Client: A phenylalanine sits among proline-rich loops at this site on the EfeO-type cupredoxin-like domain-containing protein from Nitrospirales. What does such a surface want from an 88-residue minibinder?

The target is: MTPICSYKTSFQMSQLFCFMAILVFPVPTEPILWASSPQIAIQAEPPFFSPNHLKIRLDTPLTWLNQTREAHSIVADDCQSRSQCSFDSGVIRPDHQFVLTRLAPGSYPYHCGLHPFMRGVLTVHTPPPPSSDI

The starting binder is: MALELFKRIGVKNIGEYKGSTWYGILEKNGEEFHLYFYKNKLFVLSEEINIIFFFIKDGEIYLKYDDFSEEYEKIKSKEDLLKFIKSL

In silico complex, binder last:
């Protein structure tokens, strides 16, 4: 069966296409956006959350640092119902941070609760399988 | 420039933040795209797309997939820009 290559993001496509050809030669394995000790800056200018879409492994601690002069917060979009709120930081004052340590695998769109137009995405996944499992 | 662009591509819920950033929502095929326009850069965000942005230099429009990439391409016209955004 041919591998499924329906993914059109340029960064993710390199994982699939280069797998057969690049085992040894090119420098890096993953895009810089893969982070084992990740931080997200909350900043006063777009994209407001930098990086705006972050992928982390299960059980990776993640920090949002408020680098602005205003209060912000980190609220999962599923918090519209109190029974389904994956995370809600509460107010993060200037130069303060929020640390998140545990989420189930999944995709988590989120926003600033004080500025709902400020949006980001967090993806949590299981550790990558061995490369022989194509 | 930002408001005119947003109106032409069908952006809704348009607002402005701190006199420097225009924002809004573009919905296509059940997917929401969140847009920011700041200092001649248009940022396009969704759950499935990291970030794509366009910038204007010397009257020409360029597409760049992130700030770290050296890859960019010239967009030949506003119509091609609108076509690209509508194809998301």
């Amino acid at each position: 069966m041919t591998p499924i290559c329906s993914y059109k993001t340029s960064f993710q496509m390199s994982q699939l296409f280069c797998f057969m050809a690049i085992l040894v030669f090119p420098v890096p394995t993953e895009p810089i956006l893969w982070a084992s000790s990740p931080q997200i800056a909350i900043q006063a200018e777009p994209p407001f959350f930098s990086p705006n879409h972050l992928k982390i492994r299960l059980d990776t601690p993640l920090t949002w640092l408020n680098q602005t002069r205003e209060a912000h917060s980190i609220v999962a979009d599923d918090c519209q119902s109190r029974s389904q709120c994956s995370f809600d930081s509460g107010v993060i004052r200037p130069d303060h941070q929020f640390v998140l340590t545990r989420l189930a695998p999944g995709s988590y769109p989120y926003h600033c609760g004080l500025h709902p137009f400020m949006r980001g995405v967090l993806t949590v996944h299981t550790p990558p399988p061995p490369s022989s499992d194509i | 420039m930002a408001l005119e662009l947003f109106k032409r591509i069908g952006v809704k819920n348009i607002g402005e933040y701190k006199g420097s950033t225009w924002y809004g929502i573009l919905e296509k095929n059940g997917e929401e795209f969140h847009l920011y326009f700041y200092k001649n850069k248009l940022f396009v965000l969704s759950e499935e797309i990291n970030i794509i942005f366009f910038f204007i230099k010397d009257g020409e429009i360029y597409l760049k997939y992130d700030d770290f990439s050296e890859e960019y391409e010239k967009i030949k016209s506003k119509e091609d820009l609108l076509k690209f955004i509508k194809s998301l």

Consultant: The structures here are modeled, so every effect on binding is a prediction rather than a measurement. The binder's sheet lies against that residue, target Phe117, and the target loop around Pro46. Each trial makes replacements in the best binder so far, the template, and is compared with it.

Client: What does Asp67Glu do? That loop aspartate has no stable target contact.

Consultant: Predicted affinity is higher, and this becomes the template. Glu67 grazes target Pro47, Ser50 and Asn52, so its extra methylene may supply useful reach.

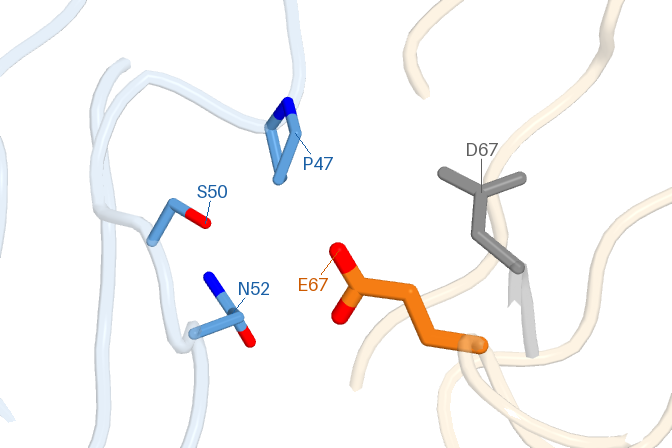
Asp67Glu near target Pro47, Ser50 and Asn52, with the old side chain gray, the new one orange and target residues blue. Each close-up shows one of several predicted models, with close polar atoms joined by dashes; a bond that most other predictions lack is treated as absent in the text.

Client: And Tyr17His/Phe43His/Glu47Gln? Tyr17, on the first strand, lies against target Phe48, His115, Phe117 and Met118 and hydrogen-bonds to Glu70. Binder Phe43 and Glu47 touch target Pro46 and Pro109, respectively.

Consultant: Predicted affinity is far lower, with no reliable binding arrangement. Smaller, more polar rings may cover the hydrophobic surface poorly, but the replacements cannot be judged separately.

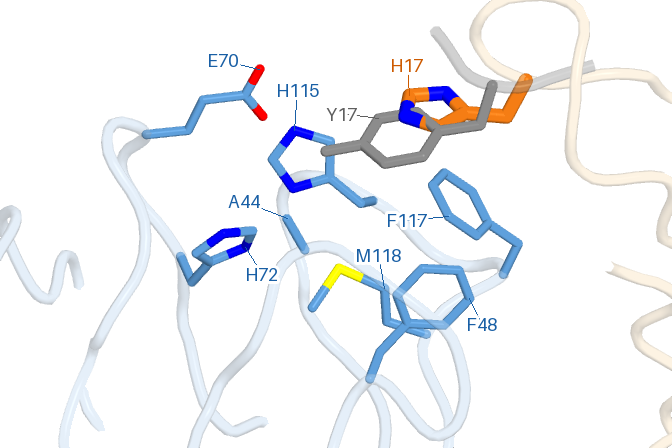
Tyr17His beside target Phe48, Glu70, His115, Phe117 and Met118.

Client: What about Glu47Asp alone, in the loop touching target Pro109?

Consultant: It gives much lower predicted affinity, and the binder's placement becomes uncertain. Since the charge is retained, side-chain length probably matters here.

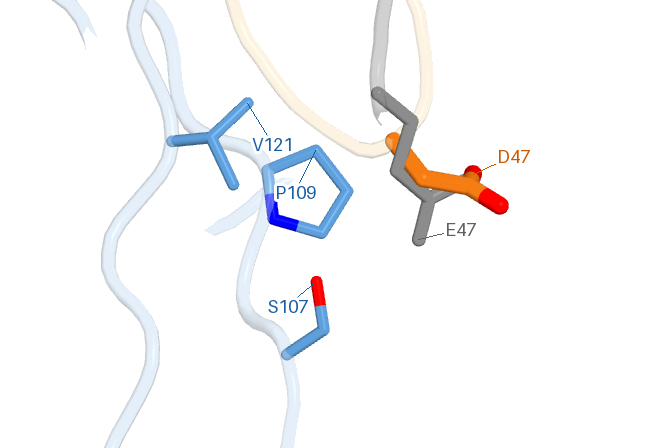
Glu47Asp with target Ser107, Pro109 and Val121.

Client: How does Lys18Glu/Glu67Asp fare? Loop residue Lys18 forms a salt bridge with target Glu70, and Glu67 brushes the target around Ser50.

Consultant: The pair is far lower in predicted affinity and yields no trustworthy complex. Besides undoing the earlier gain, it puts a negative charge near target Glu70, which likely repels it.

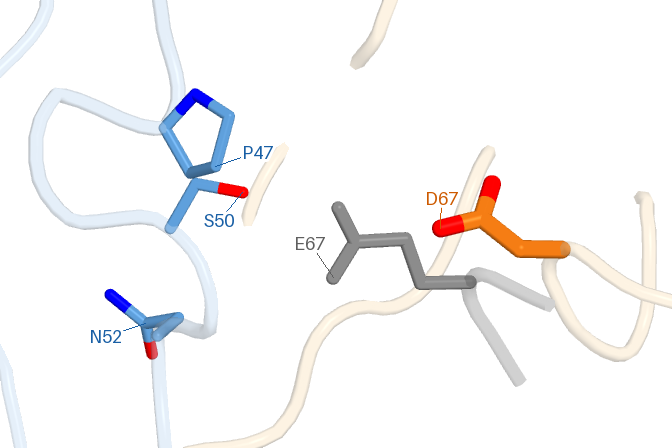
Glu67Asp with target Pro47, Ser50 and Asn52.

Client: Asn50Met/Phe84Glu changes a loop and the second helix, where neither residue consistently touches the target. What follows?

Consultant: Much lower predicted affinity, with no dependable placement. Contacts don't explain it; a charge in place of phenylalanine might destabilize the binder's own fold.

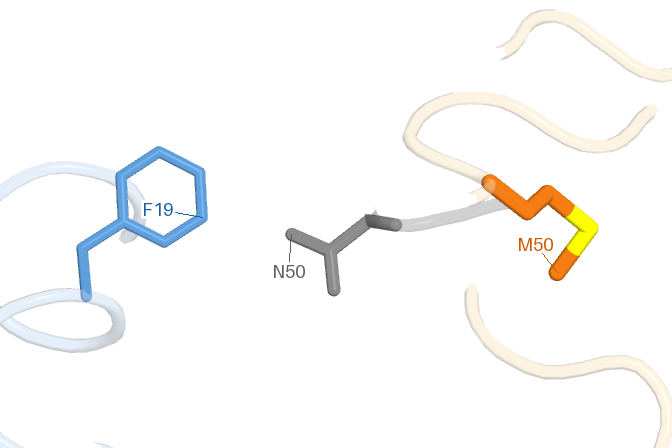
Asn50Met with target Phe19.

Client: His34, on the third strand, rests against target Arg119 and hydrogen-bonds to it. What of His34Tyr?

Consultant: Predicted affinity is about the same, so the template keeps histidine. Tyrosine makes both interactions, suggesting either polar ring serves, although binder Tyr36 loses contact with target Pro47.

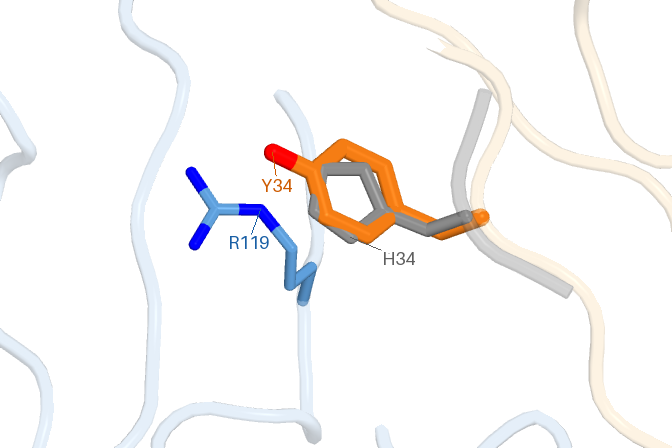
His34Tyr beside target Arg119.

Client: And Tyr17His/Ile52Arg/Glu73Arg? Of these, only Tyr17 steadily meets the target, around Phe117.

Consultant: Here predicted affinity is far lower, and no convincing complex emerges. Losing the tyrosine may be responsible, though arginine in the binder's fifth strand could also disturb folding.

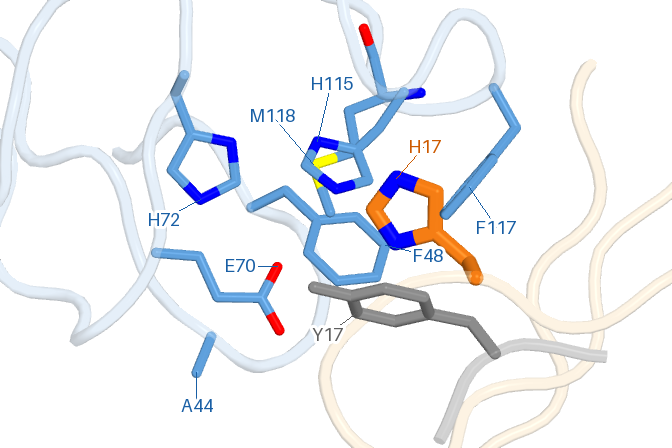
Tyr17His among target Phe48, His115, Phe117 and Met118.

Client: What about His34Ala/Tyr36Trp/Ser87Lys? His34 holds target Arg119. Its strand neighbor Tyr36 touches target Pro46, Pro47, Phe48 and Phe117 and hydrogen-bonds to the backbone of Phe117 and Arg119. Helical Ser87 has no regular target contact.

Consultant: That combination has much lower predicted affinity and cannot be placed reliably. Alanine cannot reproduce histidine's hydrogen bond, and tryptophan is bulkier than tyrosine and lacks its hydroxyl. Either could matter.

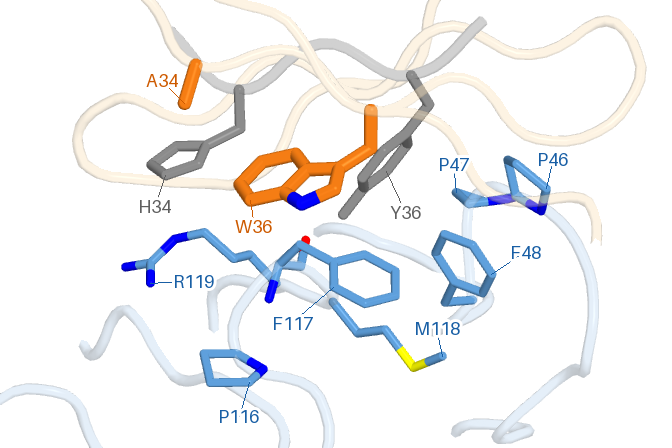
Tyr36Trp and His34Ala with target Pro46, Pro47, Phe48, Phe117 and Arg119.

Client: Tyr17Ala/Phe84Trp alters the tyrosine on the target's Phe117 patch and a helix position outside the interface. What happens?

Consultant: Predicted affinity ends up far lower, without a credible bound arrangement. Alanine would presumably leave the patch uncovered, although the tryptophan may contribute.

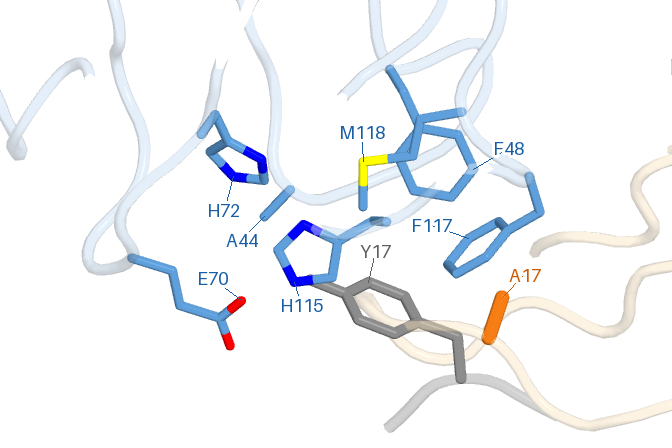
Tyr17Ala facing target Phe48, Glu70, His115 and Phe117.

Client: And Tyr23His, where the second strand leans on target Phe117?

Consultant: This alone makes predicted affinity much lower and leaves the complex uncertain. Phe117 seems to prefer the larger, more hydrophobic ring as a partner.

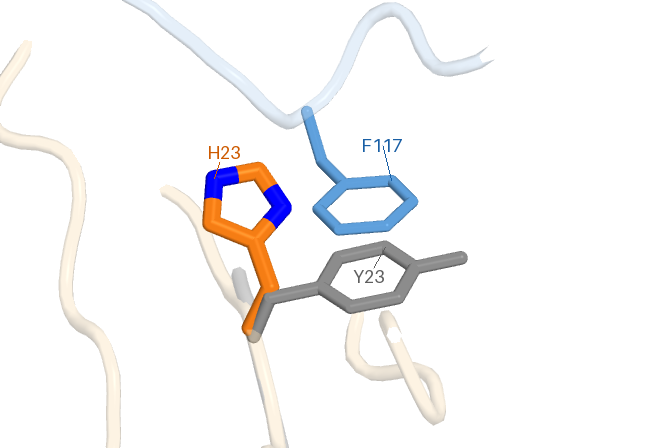
Tyr23His beside target Phe117.

Client: Does Glu73Tyr matter, in a loop without lasting target contact?

Consultant: Predicted affinity is essentially unchanged, and the template stays. Tyr73 finds no steady partner either, but the binder shifts. Its Ile49 gains target Pro47 and Asn52, while its His34 loses the hydrogen bond to Arg119 and its Glu47 leaves Pro109. These changes may cancel.

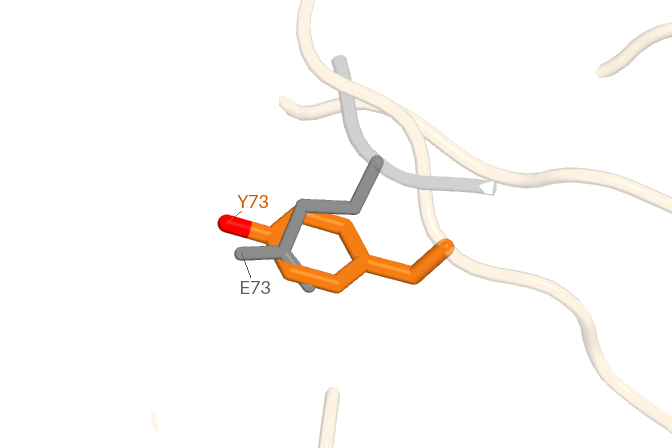
Glu73Tyr, with no target residue close enough to draw.

Client: What does Tyr17Glu do by itself, at the contact with target Phe48, Phe117 and Glu70?

Consultant: Far lower predicted affinity results, with no secure placement. This isolates position 17: its ring and hydroxyl probably both suit the site, whereas a carboxylate would face hydrophobic residues and another acid.

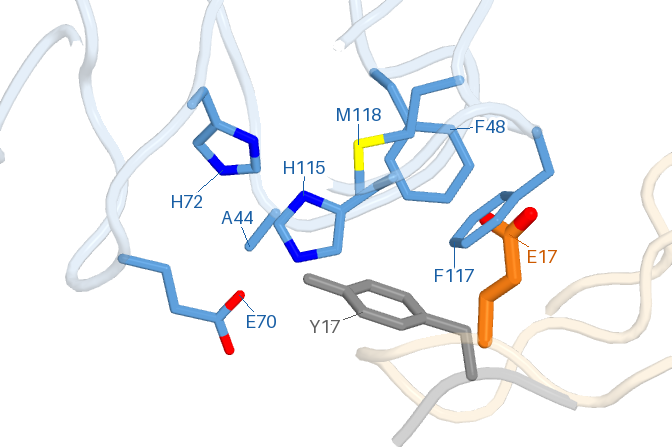
Tyr17Glu with target Phe48, Glu70, Phe117 and Met118.

Client: And Tyr17Leu/Tyr65Val/Glu73Trp? Tyr17 covers that same patch, while the two loop residues make no stable target contact.

Consultant: Again predicted affinity is much lower and the arrangement unresolved. Hydrophobicity alone may be insufficient at position 17, though the accompanying replacements cloud that inference.

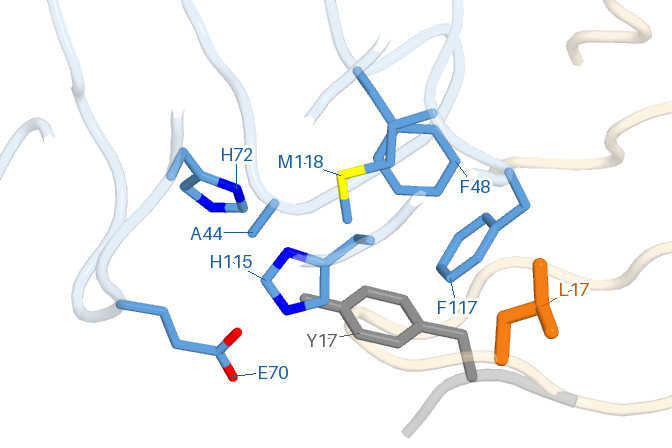
Tyr17Leu near target Phe48, Glu70, His115 and Phe117.

Client: How about Thr21Ile/Tyr38His? Thr21, on the second strand, touches target Pro46 and Phe48; Tyr38, on the third, touches target Glu45 and Pro46.

Consultant: With higher predicted affinity, this becomes the template. Both positions keep their partners, and binder Lys39 gains a salt bridge to target Glu45. Isoleucine plausibly suits the nonpolar rings better than threonine, but neither replacement is tested alone.

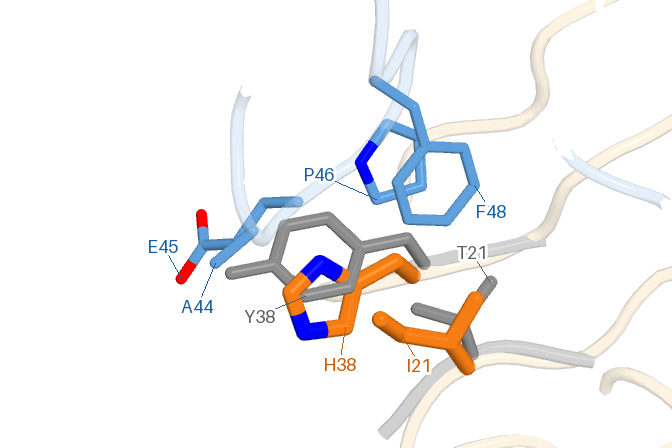
Thr21Ile and Tyr38His with target Ala44, Glu45, Pro46 and Phe48.

Client: Leu45, on the fourth strand, meets target Asn52. What comes of Leu45Phe?

Consultant: Predicted affinity is higher, and the template takes the phenylalanine. It reaches target His53 and Arg119 as well as Asn52, so the broad ring probably fills this space better. The backbones of binder Ser46 and Ile49 also gain hydrogen bonds to His53, and binder Ile51 meets Asn52.

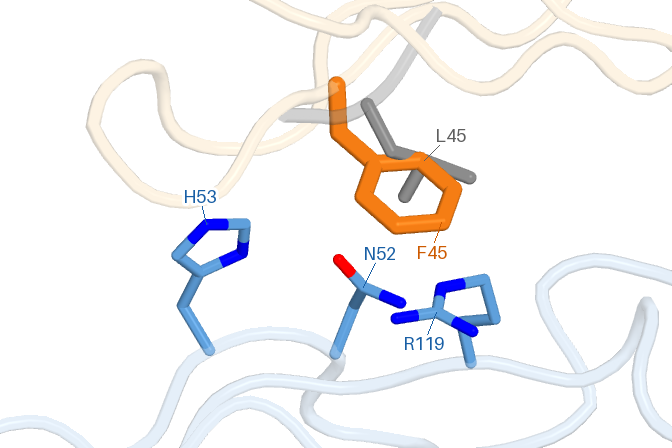
Leu45Phe with target Asn52, His53 and Arg119.

Client: And Tyr23Met/Phe45Gln/Ile51Asn? Tyr23 touches target Phe117, Phe45 has the contacts just described, and loop residue Ile51 touches target Pro47 and Asn52.

Consultant: Together they leave predicted affinity far lower. Met23 still meets Phe117, but Gln45 retains only Asn52, and Asn51 merely skims its partners. Binder His34 and Tyr36 lose their hydrogen bonds to target Arg119. Reduced nonpolar packing may loosen the whole interface.

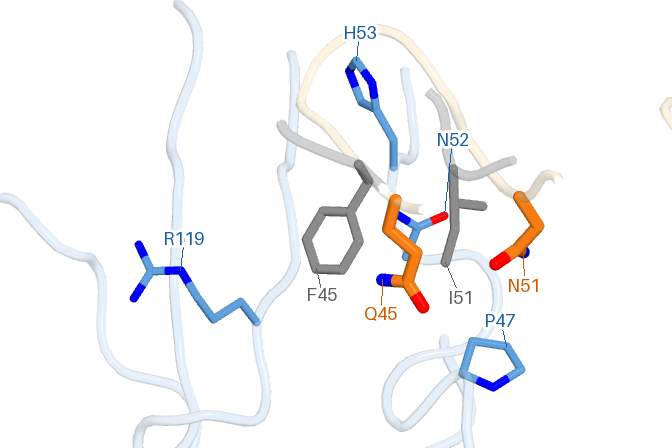
Phe45Gln and Ile51Asn with target Pro47, Asn52, His53 and Arg119.

Client: What about Phe45Glu alone, replacing the ring against target Asn52, His53 and Arg119?

Consultant: Its predicted affinity is much lower. The glutamate hydrogen-bonds to Asn52, but the ring's packing disappears. Binder Tyr36 also loses target Pro47, and binder Glu67 loses target Pro51 and a bond to the Asn52 backbone. A polar contact apparently cannot substitute for the ring's surface.

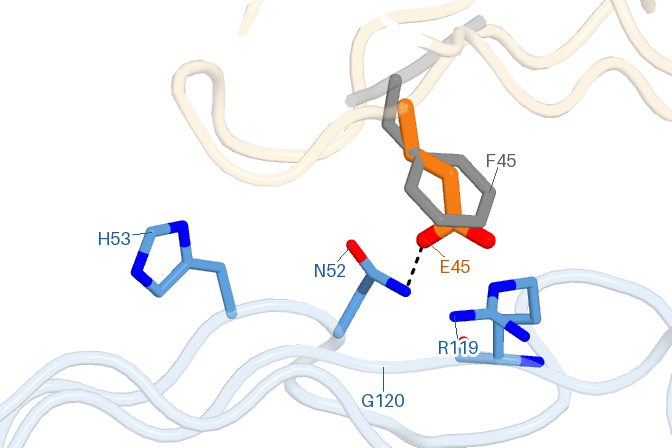
Phe45Glu with target Asn52, His53, Arg119 and Gly120.

Client: And His38Tyr/Phe53Glu/Leu81Met? His38 lies against target Glu45 and Pro46. Binder Phe53, on the fifth strand, and Leu81, on the second helix, lack steady target contacts.

Consultant: Predicted affinity comes out higher, and all three enter the template. Tyr38 keeps the packing and hydrogen-bonds to target Glu45, while binder Lys39 loses its salt bridge. Glu53 and Met81 remain outside the interface. The hydrogen bond may help, but the credit cannot be divided.

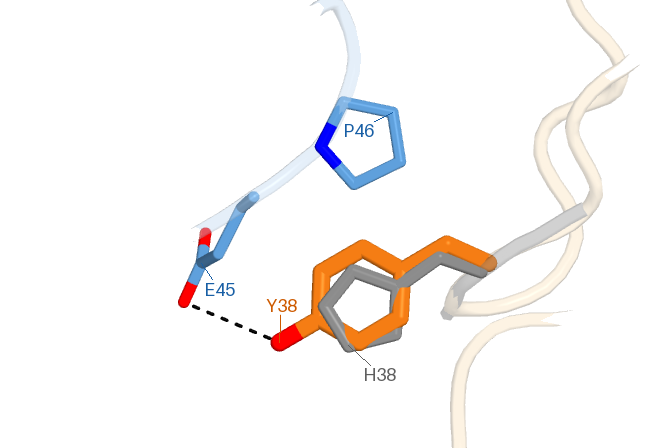
His38Tyr beside target Glu45 and Pro46.

Client: Which design is best overall?

Consultant: That last template, with far higher predicted affinity than the start. It carries Thr21Ile/Leu45Phe/Phe53Glu/Asp67Glu/Leu81Met, and its interface is modeled with confidence.

Its sequence is: MALELFKRIGVKNIGEYKGSIWYGILEKNGEEFHLYFYKNKLFVFSEEINIIEFFIKDGEIYLKYDEFSEEYEKIKSKEDMLKFIKSL

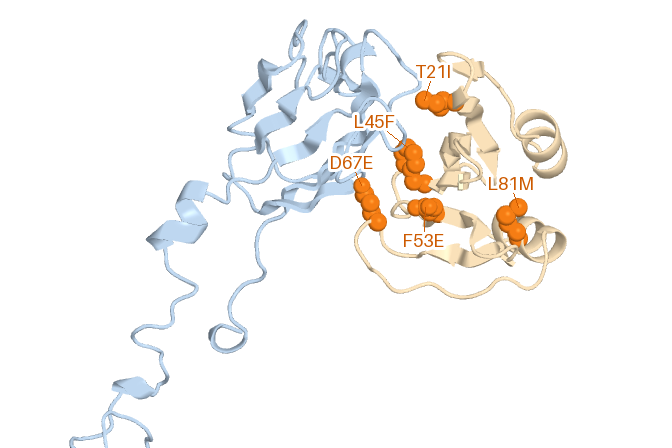
The final complex, with the target pale blue, the binder pale orange and side chains that differ from the start as orange spheres.

Client: So what does this target want from a binder?

Consultant: The predictions favor a sheet face rich in aromatic residues. Binder Tyr17, Tyr23 and Tyr36 cover the target's Phe48 and Phe117 region, with Tyr17 and Tyr36 adding hydrogen bonds. Binder Ile21, Tyr38 and Phe43 surround target Pro46, and Ile51 covers target Pro47. Target Arg119 is best flanked by phenylalanine at binder position 45 and a hydrogen-bonding ring, histidine or tyrosine, at 34.

In the binder's loops, the predictions favor glutamate over the shorter aspartate at 47 and 67, and lysine at 18 opposite target Glu70. They argue against acids at 17 or 45 and histidine at 23. More tentatively, because these replacements come only in combinations, they argue against other substitutes for Tyr17, extra bulk at 36, a polar residue at 51 and an acid at 18 or 84.